Biochemist: The target is RimI, the ribosomal protein S18 acetylase from Pseudomonadota: MFRCRSTNQPVTPALAMMEIQIATSEDCRAIAELHVQVWQYAYRDILPEQYLASLSVTEREAMWRRVVEGQTAQLLVARIAGGVVGFVAFGTSRDEDASTDRAEIWAIYVNVTFWSMGVGRHLWLQAQQRILAEEYKSVSLWVLAENERALRFYERAGFVVEPQSRKSFELGGTTVEELRYSRGVG

The starting design is a 70-residue minibinder: MSRYDESRRDRREVERAIARALEKYAEAYAALREEGLSPKEARRIAAKLLARYLSSGPNSRVLRLFFDPI

Co-folded model of the target and the binder:
Amino acid sequence: MFRCRSTNQPVTPALAMMEIQIATSEDCRAIAELHVQVWQYAYRDILPEQYLASLSVTEREAMWRRVVEGQTAQLLVARIAGGVVGFVAFGTSRDEDASTDRAEIWAIYVNVTFWSMGVGRHLWLQAQQRILAEEYKSVSLWVLAENERALRFYERAGFVVEPQSRKSFELGGTTVEELRYSRGVG
Amino acid sequence: MSRYDESRRDRREVERAIARALEKYAEAYAALREEGLSPKEARRIAAKLLARYLSSGPNSRVLRLFFDPI
């Protein structure tokens, strides 16, 4: 049961009308558009402009269609007035060192105009309920070390950094670092 | 070749690698389901197979980045 109305943040009329549902193939275009838009905004000071400008909605849509059709991850969308305003993808951890009882948040993205309105929290809580119902014992995720907004979000959600998890790689000619964060479930 | 063209080529290589990884997952999942495993068991085993595939390739970290959270 969501308890967002009992939190310290007021519920706007738009948020009170929000529905979180399992995604279908009909959602994949909207998800892809949101994914590209959020990447271009959130990473504008981390990744090269020409790399972000090259992101393809059509290719992202095809990728999300494969996820939905292949059941690669569970995918939930948040809708307000029929429009997709966010999504979360989660499933069994893809990390080589993870046991089969570790879940992973594969992606969580919220339309920028709806940031700080509780959409991400609601998506996370719905994912958490499903992760618990599937009897996972922990959940992890990878996040760019320079994505301070995402780090604060996960820390407030009870995630903690795993020591010595830092990994570096190149993306668009820029070296980026990621960290694994995790928490228990149940 | 312009820097724009190089950037588009790099992006397409990463996206093709993601597509191949998702296809391998889906094939493993379907095969496990045909063998009678429950959806939950099939997802967990297919994910471990994907993990080994990803950890052996040059694009493993980049593949996760396309799914990384906000």
């Amino acid at each position: 049961m969501f308890r967002c109305r009992s939190t310290n943040q007021p519920v706007t009329p738009a948020l009170a009308m929000m529905e979180i549902q399992i995604a279908t193939s009909e959602d994949c275009r909207a998800i892809a558009e949101l994914h590209v838009q959020v990447w271009q905004y959130a990473y504008r000071d981390i990744l090269p402009e020409q790399y972000l400008a090259s992101l393809s909605v059509t290719e992202r849509e095809a990728m999300w269609r494969r996820v939905v059709e292949g059941q690669t991850a569970q995918l939930l969308v948040a809708r307000i007035a029929g429009g997709v305003v966010g999504f979360v993808a989660f499933g069994t951890s893809r990390d080589e060192d993870a046991s089969t009882d570790r879940a992973e948040i594969w992606a969580i993205y919220v339309n920028v105009t709806f940031w700080s309105m509780g959409v991400g929290r609601h998506l996370w809580l719905q994912a958490q309920q499903r992760i618990l119902a599937e009897e996972y014992k922990s959940v992890s995720l990878w996040v760019l070390a320079e994505n301070e907004r995402a780090l604060r979000f996960y820390e407030r959600a009870g995630f903690v950094v795993e020591p010595q998890s830092r990994k570096s790689f190149e993306l668009g000619g820029t070296t980026v670092e990621e960290l694994r964060y995790s928490r228990g479930v149940g | 070749m312009s820097r724009y063209d190089e950037s588009r080529r790099d992006r397409r290589e990463v996206e093709r690698a993601i597509a191949r990884a998702l296809e391998k997952y889906a094939e493993a999942y379907a095969a496990l389901r045909e063998e009678g495993l429950s959806p939950k068991e099939a997802r967990r085993i297919a994910a471990k197979l994907l993990a080994r595939y990803l950890s052996s390739g040059p694009n493993s970290r980049v593949l996760r980045l396309f799914f990384d959270p906000i």

What is the site like?

Structural biologist: It mixes aromatic target residues (W39, Y51, W106), greasy ones (M63, V67), acids (D95, E96, E104) and arginines (R60, R66, R94). The three-helix binder starts without a reliable placement. Every structure and binding effect here is predicted from modelled interfaces, not measured.

Biochemist: What do A47R, V62A and F66E do to the strength of the complex?

Structural biologist: They weaken it, by prediction. These changes to helices 2 and 3 leave the binder unplaced, so contacts cannot say why. The start remains the incumbent.

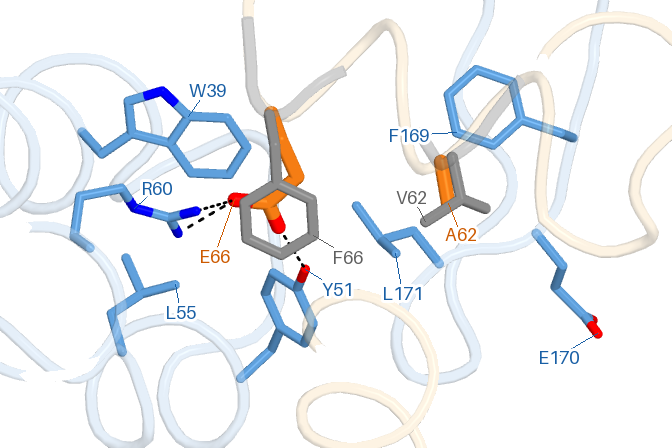
F66E and V62A near target W39, Y51 and R60, with old side chains gray, new ones orange and target residues blue. In every panel, a dashed line is a polar contact in that particular model; the text goes by what most predictions agree on, which may be fewer bonds.

Biochemist: How do R44L and P69L alter the way the binder recognises the target?

Structural biologist: Predicted recognition worsens. With leucines in helix 2 and the tail loop, there is still no dependable pose to interpret.

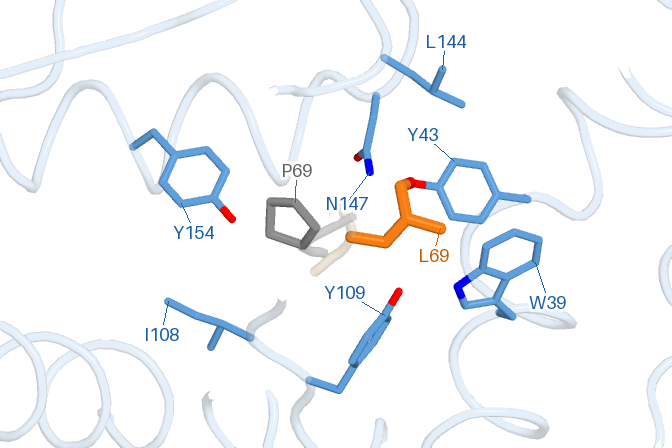
P69L near target W39, Y43 and Y109.

Biochemist: Would R8N and E23R, in helix 1, compromise the binder's hold?

Structural biologist: Unlikely; the predicted hold stays about the same. Binder N8 grazes target S54 and binder R23 finds no lasting partner. Neither is kept.

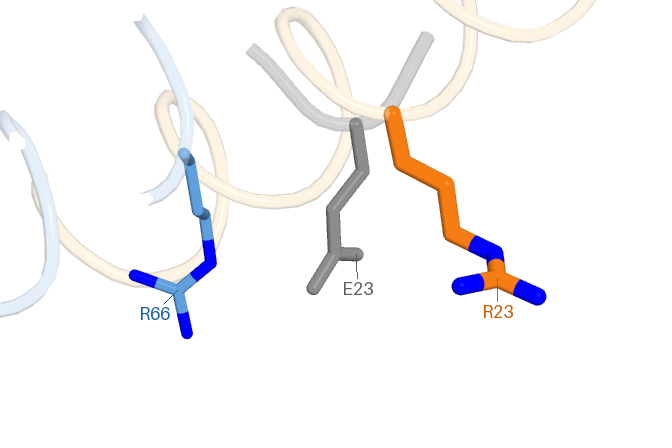
E23R near target R66.

Biochemist: Would the S7F, E15F, A51G variant bind weaker than the incumbent, or stronger?

Structural biologist: Far stronger, the models predict, and a definite pose appears. In helix 1, binder F7 lies against target Q50, Y51 and G172, and binder F15 against target E59, R60 and M63. Binder G51, in helix 2, just brushes target R94. The rings plausibly bury surface that serine and glutamate cannot, though no substitution is tested alone. This becomes the incumbent.

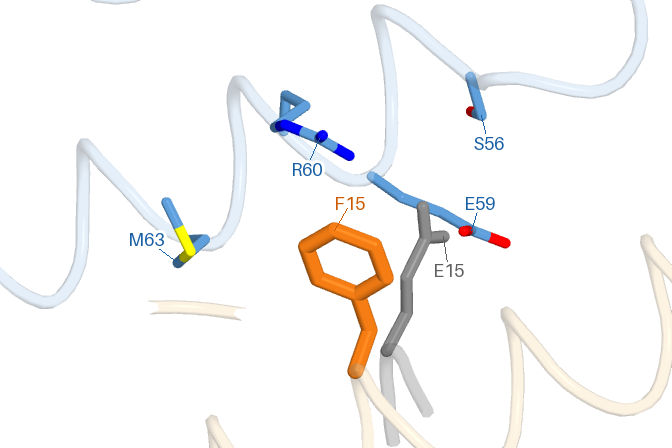
E15F near target E59, R60 and M63.

Biochemist: What's the binding outcome of F15L with R61Y?

Structural biologist: A large predicted reduction, and the pose shifts. Binder L15 reaches only target E59. In helix 3, binder R61 pairs with target E178 and rests on F169, whereas tyrosine only skims target R94 and W106. Salt bridges form elsewhere, but binder K40 and R44 lose their hold around target E134 to Y136.

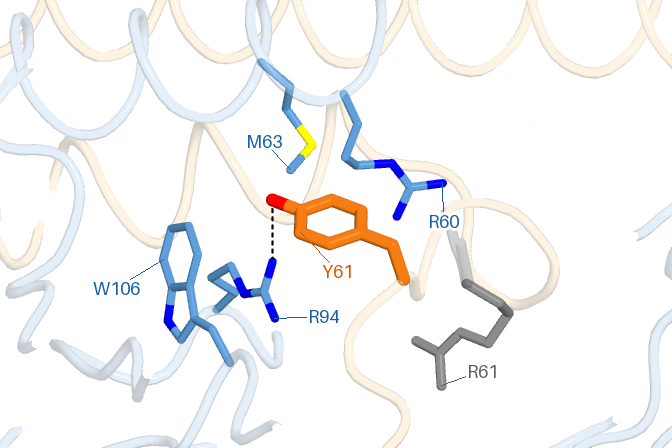
R61Y near target R94 and W106, with the old binder laid onto the new pose.

Biochemist: What do A47I and L54F do to the strength of the complex?

Structural biologist: Nothing notable is predicted. Binder I47 extends alanine's contact with target T92 to R94 and W106, while binder 54 hardly meets target R94 either way. Binder K40 and R64 lose salt bridges to target E135 and E104, perhaps offsetting the extra packing. The incumbent stays.

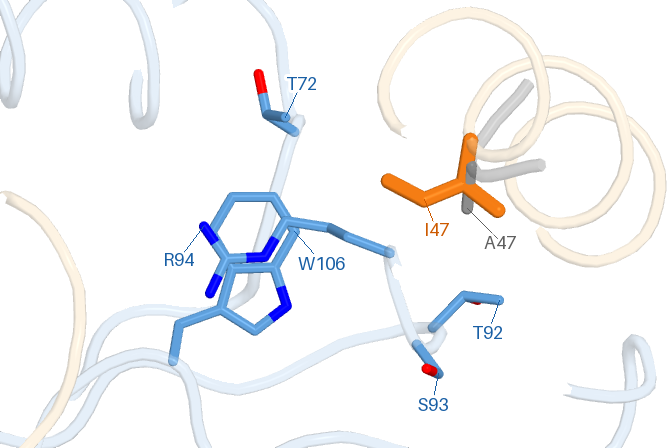
A47I near target T92, R94 and W106.

Biochemist: How do G51Q and I70N alter recognition?

Structural biologist: It worsens greatly in the models, and the pose dissolves. Binder G51 sits beside target R94, so glutamine may crowd that spot. Binder I70, in the tail, has no stable contact to lose, but its role can't be excluded.

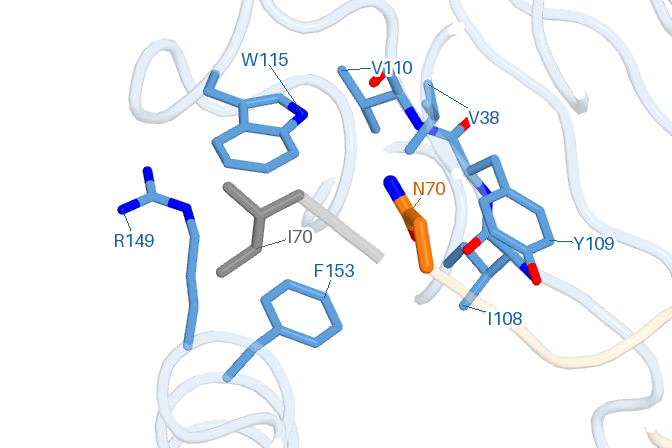
I70N near target I108, Y109 and W115, with the variant laid onto the earlier pose.

Biochemist: Would R12Y, A19Y and K48W compromise the hold?

Structural biologist: Yes, severely, by prediction; no reliable placement remains. In the incumbent, binder R12 grazes target E59, binder A19 fits against target R66, and binder K48 hydrogen-bonds to the backbone of target D95 and A98. Tyrosine may be too big at 19, and tryptophan lacks lysine's flexible, charged tip.

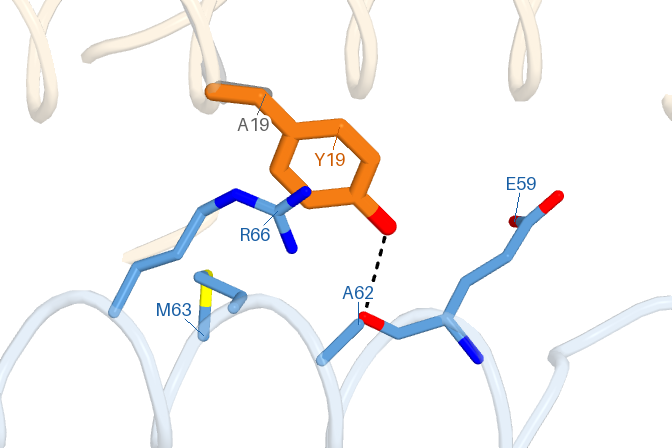
A19Y near target M63 and R66.

Biochemist: Would the L54Y, I70L variant bind weaker or stronger?

Structural biologist: Weaker, the models suggest. Binder L70 gains packing on target V38, A42, Y109 and W115, plus a backbone hydrogen bond to I108. But binder Y54 loses leucine's faint touch on target R94, and binder R64 loses its salt bridge to target E104. New contacts need not mean a better design.

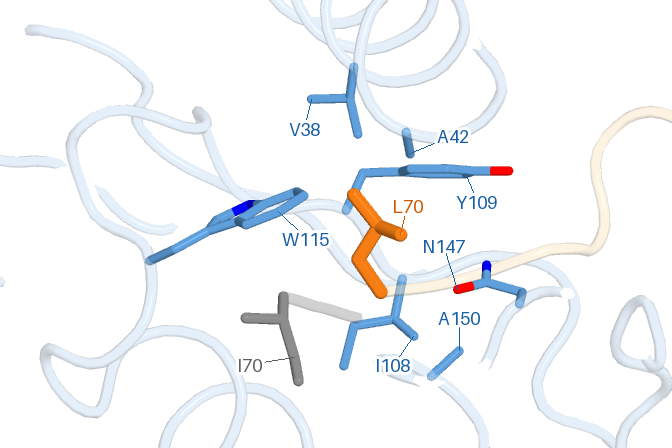
I70L near target V38, I108, Y109 and W115.

Biochemist: What's the binding outcome of A47R with F66E?

Structural biologist: A predicted improvement, giving a new incumbent. Binder R47 keeps alanine's contact with target T92, adds W106, and hydrogen-bonds to the backbone of target Q71 and T72, as a long hydrogen-bond donor can. Binder Y25 also bonds to target Q71. The gain comes although binder 66 gives up packing on target W39 and R60, and binder K40 and R43 lose salt bridges. Both substitutions fare worse in the first step, alongside V62A in an unplaced binder, so context seems to matter.

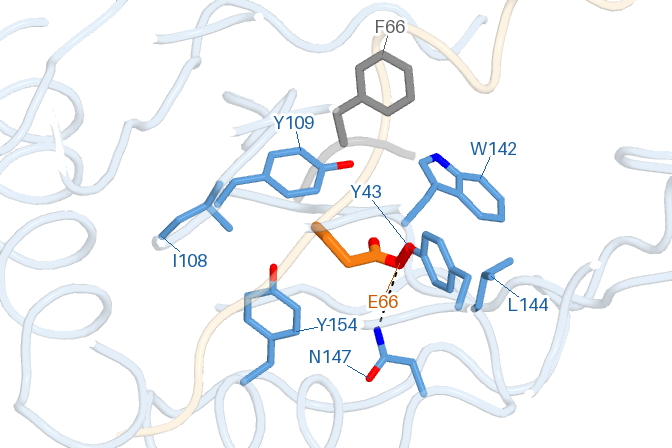
F66E near target Y43, Y109 and W142, with the old binder laid onto the new pose.

Biochemist: What do Y25F and R64Y do to the strength of the complex?

Structural biologist: They weaken it sharply in the prediction, leaving no settled pose. Phenylalanine lacks the hydroxyl that binder Y25 offers the backbone of target Q71. Tyrosine cannot replace the salt bridges from binder R64 to target D95 and E104. Either loss could matter.

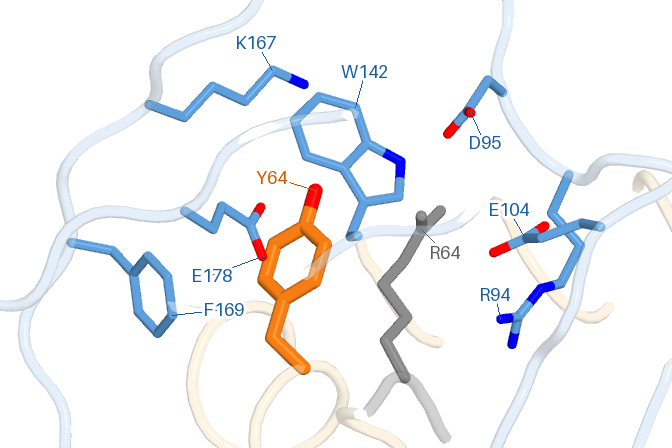
R64Y near target R94, D95 and E104, with the variant laid onto the earlier pose.

Biochemist: How do Y4F and R44H alter recognition?

Structural biologist: Predicted recognition gets much worse. Binder F4 keeps tyrosine's contacts with target Q50, A53 and S54. Binder H44 still touches target T92 and T100, but loses arginine's packing on Y136 and hydrogen bonds to the T100 and E134 backbone. I suspect histidine's shorter reach.

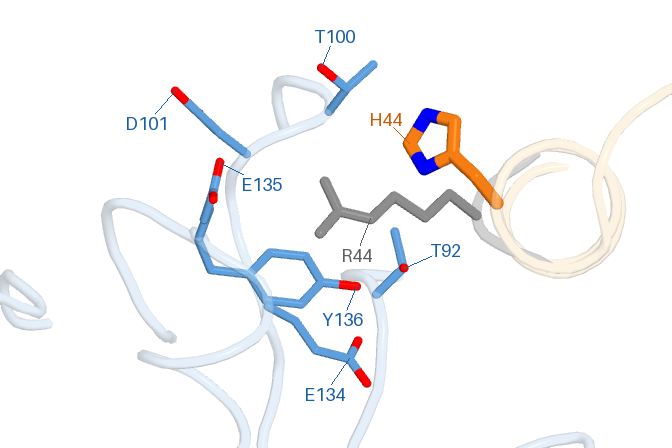
R44H near target T100, E134 and Y136.

Biochemist: Would D68S and I70P compromise the hold?

Structural biologist: Unlikely; the computed hold is roughly unchanged. Neither original tail residue has a steady partner. Binder S68 gains a backbone hydrogen bond to target W106, and binder P70 lightly brushes the surface around target Y109, apparently adding little. Neither is carried forward.

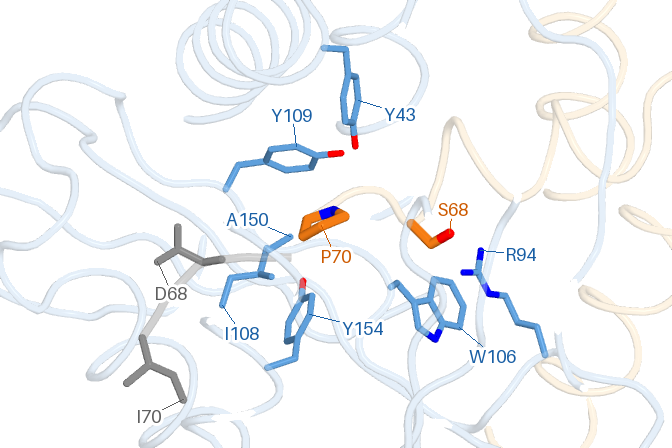
D68S and I70P near target W106 and Y109, with the old binder laid onto the new pose.

Biochemist: Would the L22A, R64H variant bind weaker or stronger?

Structural biologist: Far weaker, as modelled, with no trustworthy pose. Alanine is probably too small to match the packing of binder L22 on target R66, V67 and T72. Histidine at binder 64 is short and mostly neutral, a poor partner for target D95 and E104. That echoes R64Y, though each has a companion substitution.

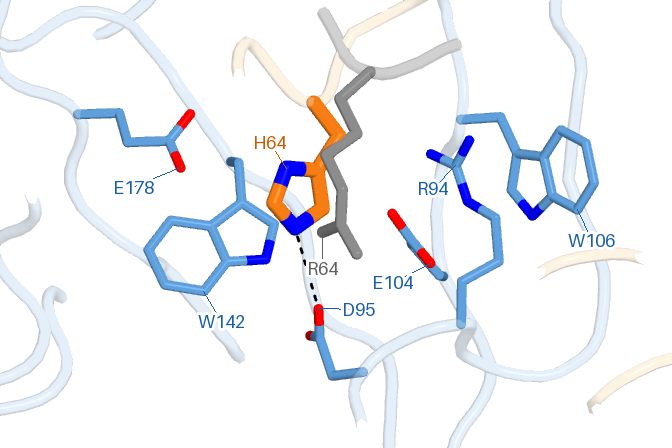
R64H near target R94, D95 and E104.

Biochemist: What's the binding outcome of F15W with F67Y?

Structural biologist: A steep predicted reduction. In helix 3, binder Y67 reaches target M63, V67, R94 and W106, where phenylalanine has no steady contact. Yet binder W15 keeps only target E59, losing R60 and M63, and binder L22 leaves target V67. Since leucine at 15 loses the same contacts, phenylalanine's shape may suit that spot best.

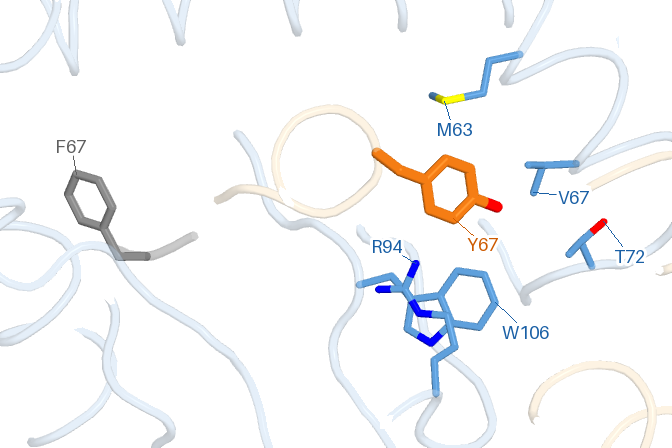
F67Y near target M63, V67 and W106, with the old binder laid onto the new pose.

Biochemist: What do F67M and P69R do to the strength of the complex?

Structural biologist: They strengthen it, by prediction, and both are kept. Two unengaged positions find partners: binder M67 settles on target M63 and W106, and binder R69 lies on target W39 and makes a backbone hydrogen bond with Y109. Flexible side chains may fit here more easily than rings. Binder R3 also gains target G172, while binder R47 leaves target W106.

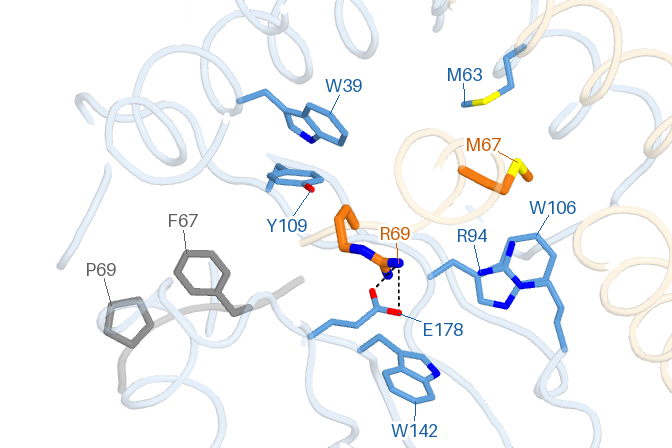
F67M and P69R near target W39, M63, W106 and Y109, with the old binder laid onto the new pose.

Biochemist: Which design is best overall?

Structural biologist: That one, with a confident interface and far better predicted binding than the start. It carries S7F, E15F, A47R, A51G, F66E, F67M and P69R: MSRYDEFRRDRREVFRAIARALEKYAEAYAALREEGLSPKEARRIARKLLGRYLSSGPNSRVLRLEMDRI

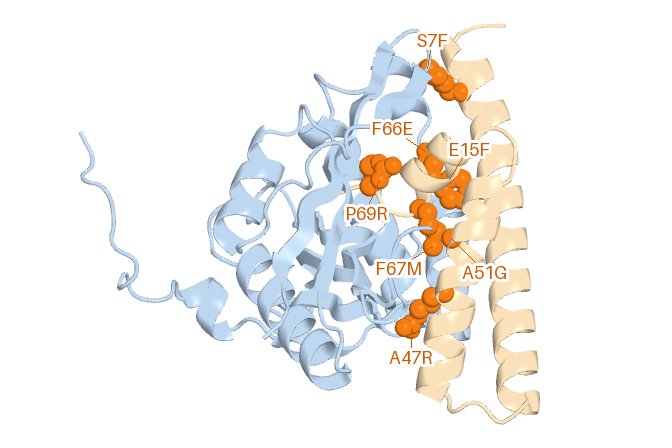
The final complex, target pale blue and binder pale orange, with side chains that differ from the start as orange spheres.

Biochemist: So what does this target want from a binder?

Structural biologist: Along binder helix 1, the predictions favor phenylalanine at 7 against target Y51 and at 15 against target M63, alanine at 19, leucine at 22, and tyrosine at 25 bonding to target Q71. In helix 2 they favor long, positive hydrogen-bond donors, R44, R47 and K48, for the backbone of the target's loops, with glycine at 51.

Beyond that they favor binder R61 on target F169, R64 facing target D95 and E104, M67 on target W106 and R69 on target W39. In the final model, binder E66 also pairs with target R60 and hydrogen-bonds to Y51.

They disfavor resizing binder 15, enlarging 19 or 51, shrinking 22, and putting rings in place of 44, 48, 61 or 64. These are inferences from grouped substitutions, but repeatedly, variants that give up established hydrogen bonds or salt bridges are not rescued by extra packing alone.